The target is an L,D-transpeptidase from Hyphomicrobiales, possibly a single domain of the protein: MKLAPKAPLDPALARTTVDFATREPVGTLVVETAERRLYLVQPGGKAMRYPVSVGRAGLAWTGRAEIDRKLEWPDWNPAPEMIGRHPDLPPRLEGGPFSPIGARALYLAQNRRDTLYRIHGTNEPETIGQAVSSGCIRMLNEDVMDLYGRVPVGTKVVVR

The starting design is a 64-residue minibinder: MTYEEYFEKYNRLYQEYADIEKLYKKDDDDDDDDDEVPVLVPEEIYREFNDRMLELFRDYFNNQ

The site consists mostly of target loops, including the stretch from Leu93 to Pro100, the nearby Trp73 and Trp76, and the N-terminal segment. Target helices contribute Met82, Pro125, Asn141, Glu142 and Met145. The binder meets this surface with two helices joined by a long, acidic loop. All structures and binding effects described here are model predictions, and none is an experimental measurement.

Each step modifies the current lead, initially the starting design, and is compared with it. Substitutions always refer to the binder.

What does Glu36Asp do in the binder's loop, where the glutamate hydrogen-bonds to target Ser134, including its backbone? The design ranks about the same, and Glu36 stays. Aspartate keeps a hydrogen bond to Ser134, loses the backbone bond and forms a salt bridge with target Arg138. The shorter acid seems to trade one polar contact for another of similar worth.

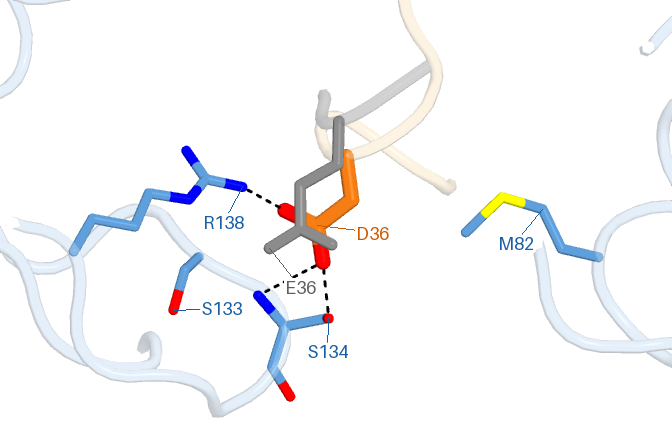
Glu36Asp near target Ser133, Ser134 and Arg138, with the old side chain in gray, the new one in orange and target residues in blue. These views use one predicted model apiece and draw its polar contacts as dashes; the description keeps to bonds found in a majority of the models.

In the second helix, binder Asn50 rests against target Gly96, Pro97 and Phe98 and hydrogen-bonds to the Phe98 backbone. How does Asn50Ala fare? It ranks far lower, and the binder can no longer be placed reliably on the target. Alanine has neither the amide nor the reach of asparagine, so the loss of bonding, of packing or of both could be responsible.

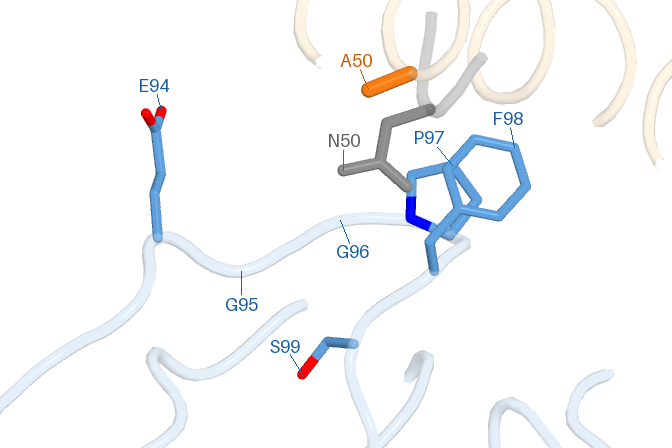
Asn50Ala beside target Gly96, Pro97 and Phe98.

What follows from Tyr17Ala, in the first helix, where the tyrosine lies against target Phe98? This substitution is expected to hurt greatly, and the predicted binding arrangement becomes uncertain. A methyl group presumably cannot cover the target's aromatic ring as tyrosine does.

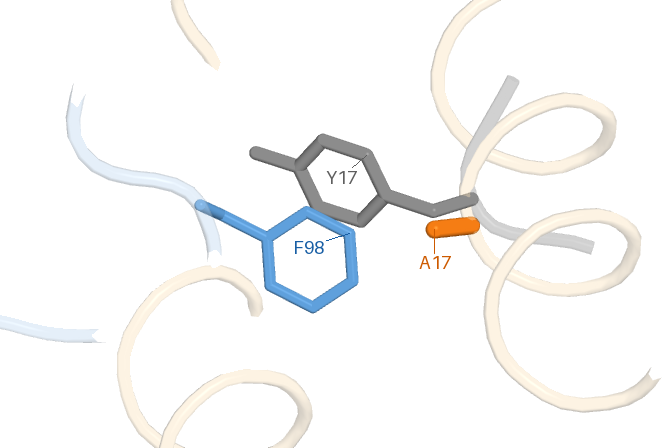
Tyr17Ala with target Phe98.

Binder Met53, in the second helix, contacts target Pro97 and Phe98. What is the effect of Met53Ser? The variant is far inferior by the score, with no dependable model of the complex. Short, polar serine probably leaves bare a nonpolar surface that the flexible methionine covers.

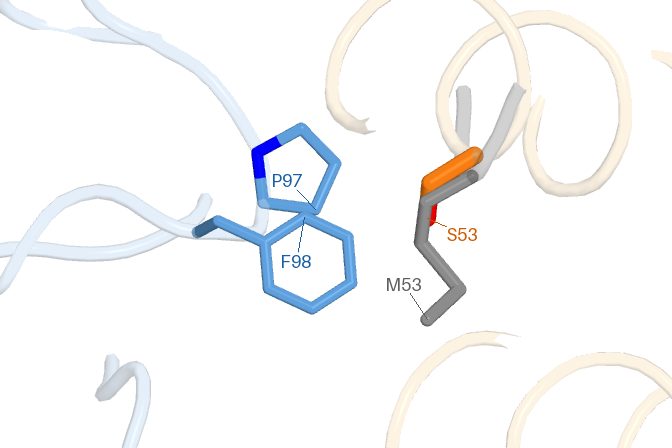
Met53Ser beside target Pro97 and Phe98.

How does the design respond to Tyr10Arg, at a first-helix position that leans on target Pro125? It ranks higher and becomes the current lead. Arginine keeps the Pro125 contact and adds a salt bridge to target Glu142, which binder Tyr6 and Phe7 now also touch, Tyr6 with a hydrogen bond. Binder Tyr14 loses its hydrogen bond to target Glu126, and binder Phe57 parts from target Asn141. Arginine probably suits this spot because its hydrocarbon stem can lie on the proline while its charged tip reaches the acid.

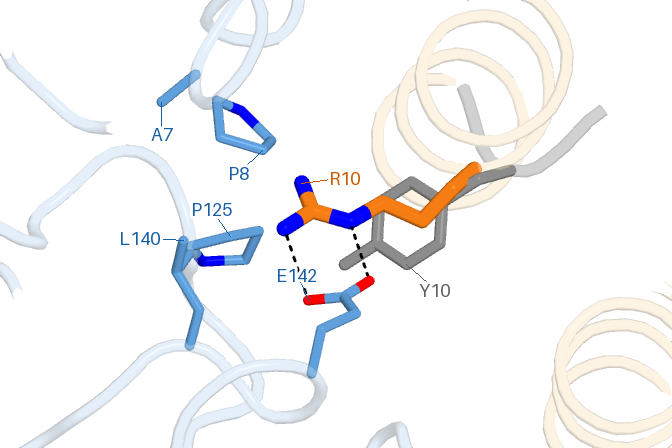
Tyr10Arg near target Pro125, Leu140 and Glu142.

With Arg10 in place, what comes of Tyr3Arg, near the start of the first helix, where tyrosine touches target Pro8 and hydrogen-bonds to its backbone? The ranking is essentially unchanged, so Tyr3 remains. Arginine only grazes Pro8, and binder Phe57 loses contact with target Met145. The Pro8 interaction appears to contribute little.

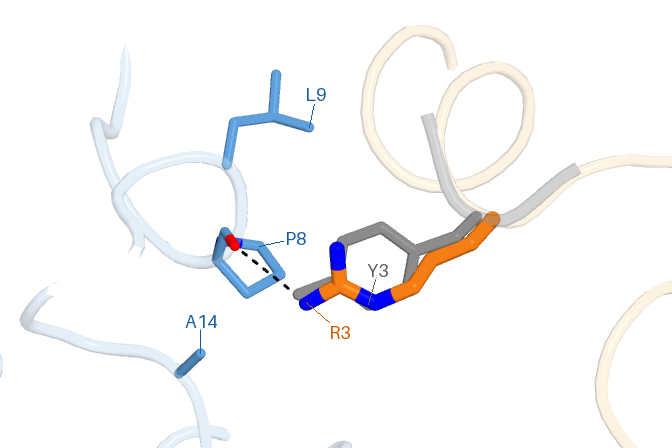
Tyr3Arg near target Pro8 and Leu9.

What about Asn50Leu, at the residue that fits against target Gly96 through Phe98 and bonds to the Phe98 backbone? It is expected to reduce affinity sharply, and no trustworthy bound structure emerges. Leucine is close to asparagine in size, but its side chain cannot hydrogen-bond. Together with the alanine result, this suggests that the position needs the polar amide, although leucine's shape may also fit poorly.

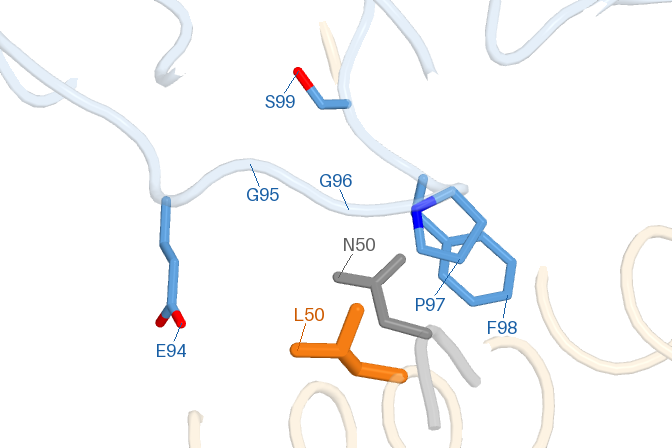
Asn50Leu beside target Gly96, Pro97 and Phe98.

Binder Tyr46, in the second helix, touches target Leu93, Phe98 and Ser99 and hydrogen-bonds to the Glu94 backbone. Where does Tyr46Trp land? It ranks far below the current lead. Tryptophan contacts Leu93, Glu94 and Phe98, but the hydrogen bond is gone. Binder Pro38 and Val41 now meet Phe98, while binder Tyr14 gives up its interactions with target Pro97, Phe98 and Asn141 and touches Met1. The missing hydroxyl and the larger ring likely both disturb the fit to this loop.

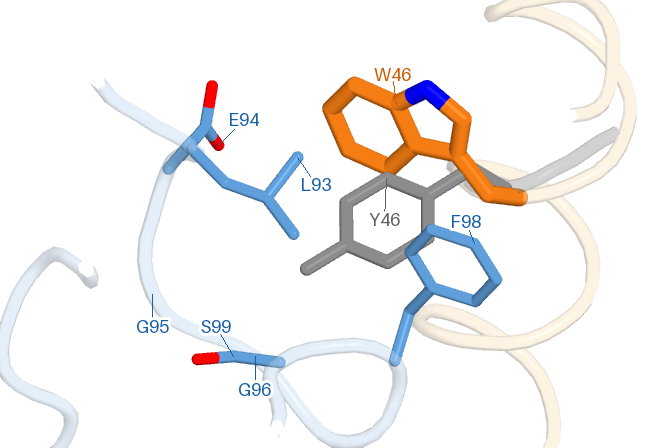
Tyr46Trp among target Leu93, Glu94, Phe98 and Ser99.

What happens with Phe57Ile, farther along the second helix, where the ring meets target Trp73, Pro97 and Met145? The design is superior by the score and takes over as the current lead, carrying Tyr10Arg/Phe57Ile. Isoleucine keeps the same partners. Elsewhere, binder Tyr3 gains packing and a hydrogen bond with target Glu142, but some other contacts disappear and binder Glu43 comes close to the like-charged target Glu94. The smaller side chain may let the helices settle better, though these mixed changes do not clearly explain the gain.

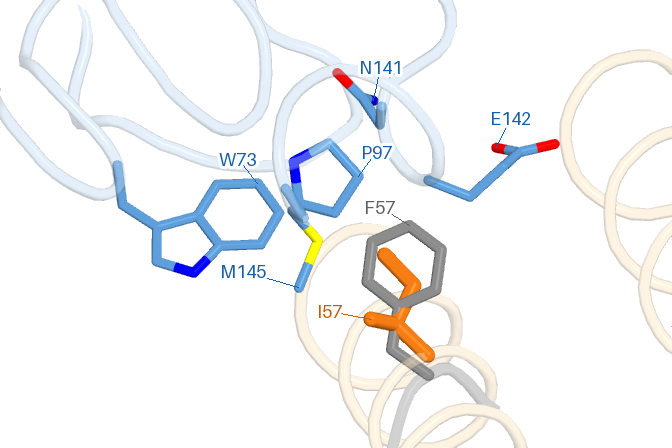
Phe57Ile among target Trp73, Pro97 and Met145.

Binder Arg12, in the first helix, lies against target Pro5. What does Arg12Met do? The two designs rank about level, and Arg12 is retained. Methionine also touches Pro5, binder Glu8 forms a salt bridge with target Lys6, and the Glu43 approach to Glu94 disappears. Either long side chain apparently serves against the proline, with or without a charge.

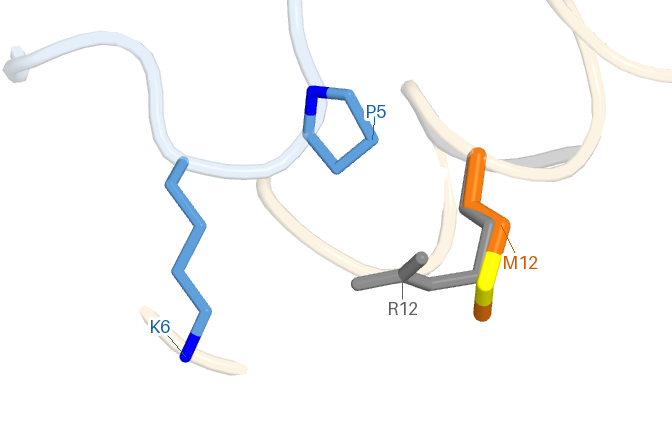
Arg12Met near target Pro5 and Lys6.

How does Tyr17Arg compare, replacing the first-helix ring that rests on target Phe98? It is expected to hurt substantially. Arginine still touches Phe98 and adds a hydrogen bond to the backbone of target Asn123. However, binder Tyr14 loses its bond to the target Pro97 backbone, and binder Tyr3 leaves Glu142. Since alanine also ranks far lower here, an aromatic ring seems to supply a fit that neither a small side chain nor a long, charged one reproduces.

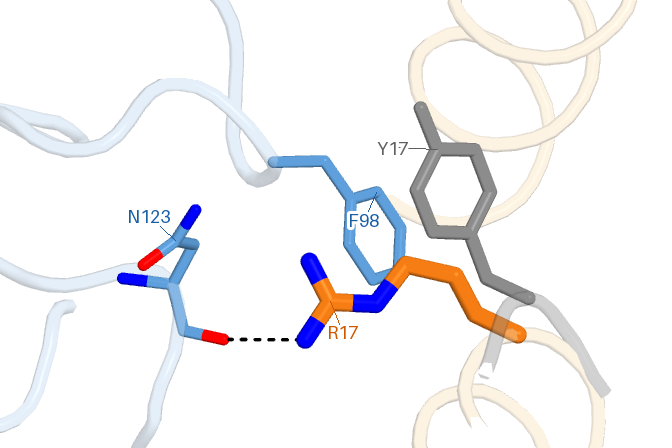
Tyr17Arg with target Phe98 and Asn123.

What does Tyr46Trp do now that Ile57 is present, with the tyrosine contacting target Leu93, Glu94 and Phe98 and bonding to the Glu94 backbone? It ranks lower, by a smaller margin than before. Tryptophan retains only contact with Glu94, without the hydrogen bond, and binder Glu36 loses its bond to the target Ser134 backbone. The Glu94 bond is lost in both backgrounds, which supports a role for tyrosine's hydroxyl.

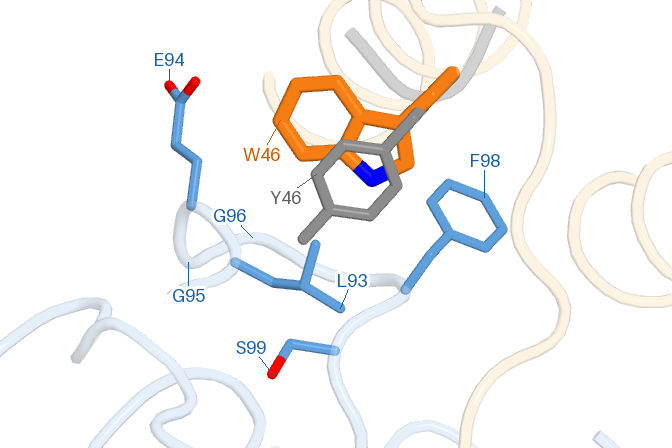
Tyr46Trp in the Ile57 background, near target Leu93, Glu94 and Phe98.

Binder Asp33, in the acidic loop, has no lasting contact with the target. What is the result of Asp33Trp? The ranking hardly moves, and the substitution is not adopted. Tryptophan finds no stable partner either. A large hydrophobic group probably offers little when it has no surface to settle against.

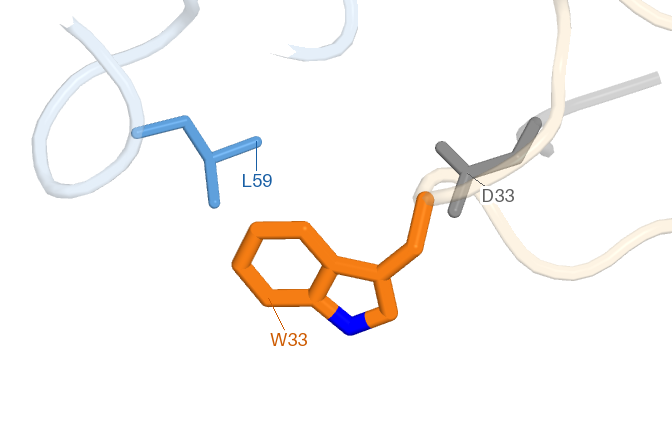
Asp33Trp near target Leu59, with the old binder superimposed on the new pose.

Its loop neighbor Asp34 only brushes target His86 in the current lead. How does Asp34His turn out? It is comparable by the score, so Asp34 stays. Histidine lies against target Arg56 and hydrogen-bonds to it through both side chain and backbone. Binder Asp33 gains a salt bridge with target Arg85, and binder Asp35 touches target Met82. These additions bring no clear benefit, perhaps because ordering a flexible loop has a cost of its own.

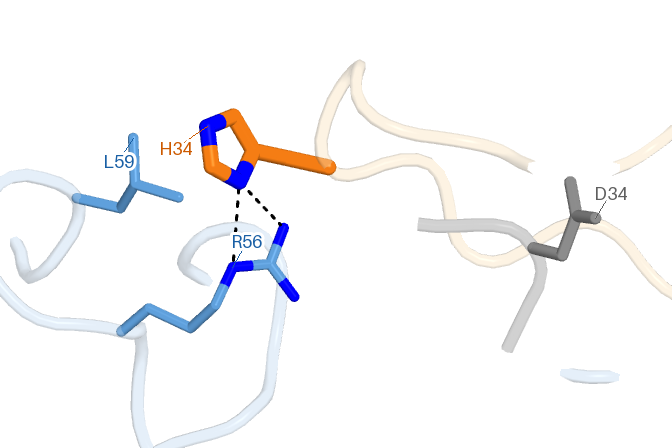
Asp34His near target Arg56 and Leu59, with the old binder superimposed on the new pose.

What is the effect of Val37Ile, where the binder's loop meets target Met82, His86 and Leu89? No appreciable change in affinity is predicted, and Val37 is kept. Isoleucine holds on to Met82 and Leu89 but not His86, while binder Glu36 loses its bond to the target Ser134 backbone. The patch seems to accept either branched hydrophobic residue without rewarding the extra carbon.

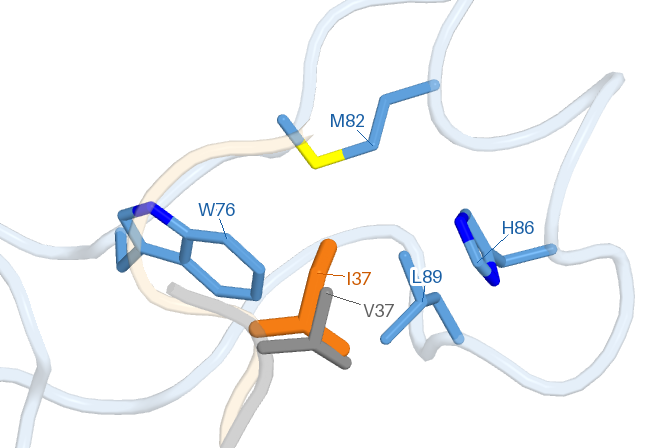
Val37Ile among target Trp76, Met82, His86 and Leu89.

Binder Leu54, in the second helix, sits against target Trp73 and Pro97. How does Leu54Arg fare? It is inferior by the score. Arginine touches Trp73 but loses Pro97, and binder Tyr3 no longer lies against target Glu142. A slender, charged side chain probably covers this nonpolar surface less well than branched leucine.

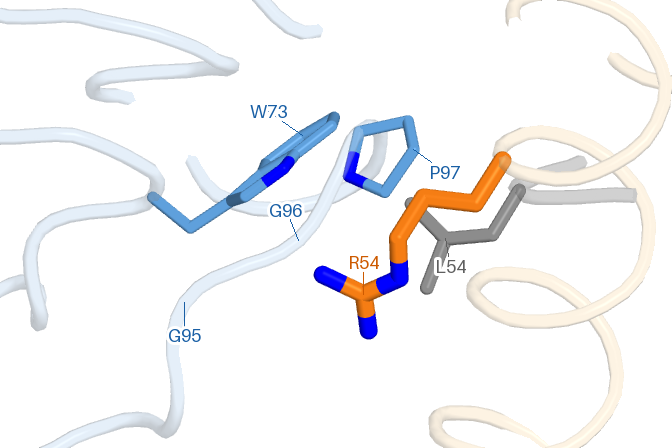
Leu54Arg beside target Trp73 and Pro97.

And what of Leu54Ala, at the same contact with target Trp73 and Pro97? It is expected to reduce affinity greatly. Alanine scarcely reaches Pro97 and loses Trp73, which also slips away from binder Ile57. The penalty exceeds that for arginine, which still reaches Trp73, suggesting that coverage of this tryptophan matters.

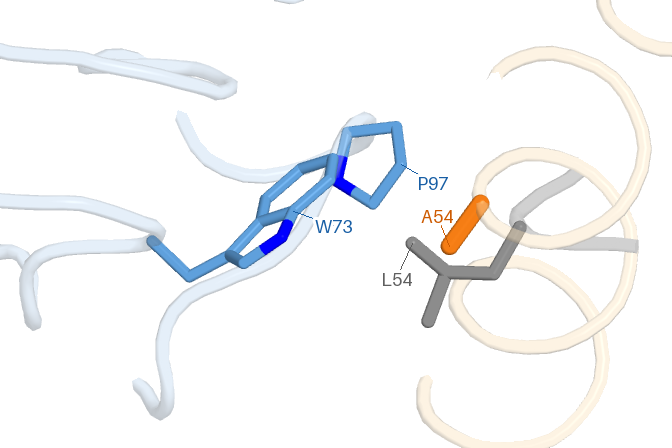
Leu54Ala beside target Trp73 and Pro97.

The best design overall is Tyr10Arg/Phe57Ile. It ranks far higher than the starting design, and its interface is predicted with confidence: MTYEEYFEKRNRLYQEYADIEKLYKKDDDDDDDDDEVPVLVPEEIYREFNDRMLELIRDYFNNQ

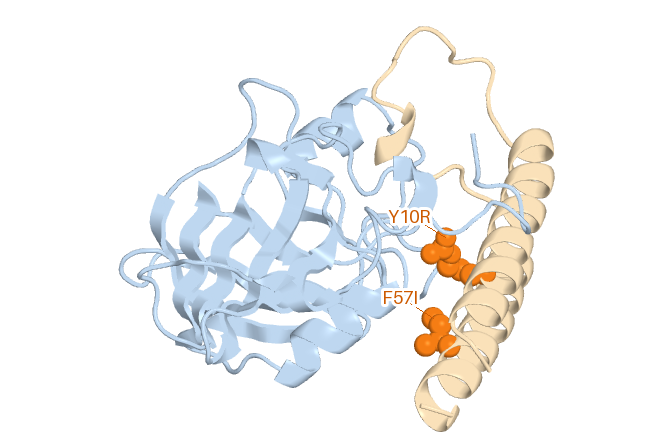
The final complex, with the target in pale blue, the binder in pale orange and the substituted side chains Arg10 and Ile57 as orange spheres.

For this target, the predictions favor a binder that closely surrounds Pro97 and Phe98 and covers the adjoining Trp73. On the binder, that means an aromatic ring at position 17, a sizable nonpolar side chain such as methionine at 53, leucine at 54, and isoleucine over phenylalanine at 57. They also favor polar groups that reach the backbone of the same target loop, with binder Asn50 bonding to Phe98 and binder Tyr46 to Glu94. At binder position 10, they prefer arginine, which can both lie on target Pro125 and pair with target Glu142.

Binder positions 3, 12, 33, 34, 36 and 37 tolerate the substitutions tried, without a clear gain. The predictions argue against shrinking residue 17, 53 or 54 to a very small side chain, placing arginine at 17 or 54, replacing the amide of Asn50 with a nonpolar group, and enlarging Tyr46 to tryptophan.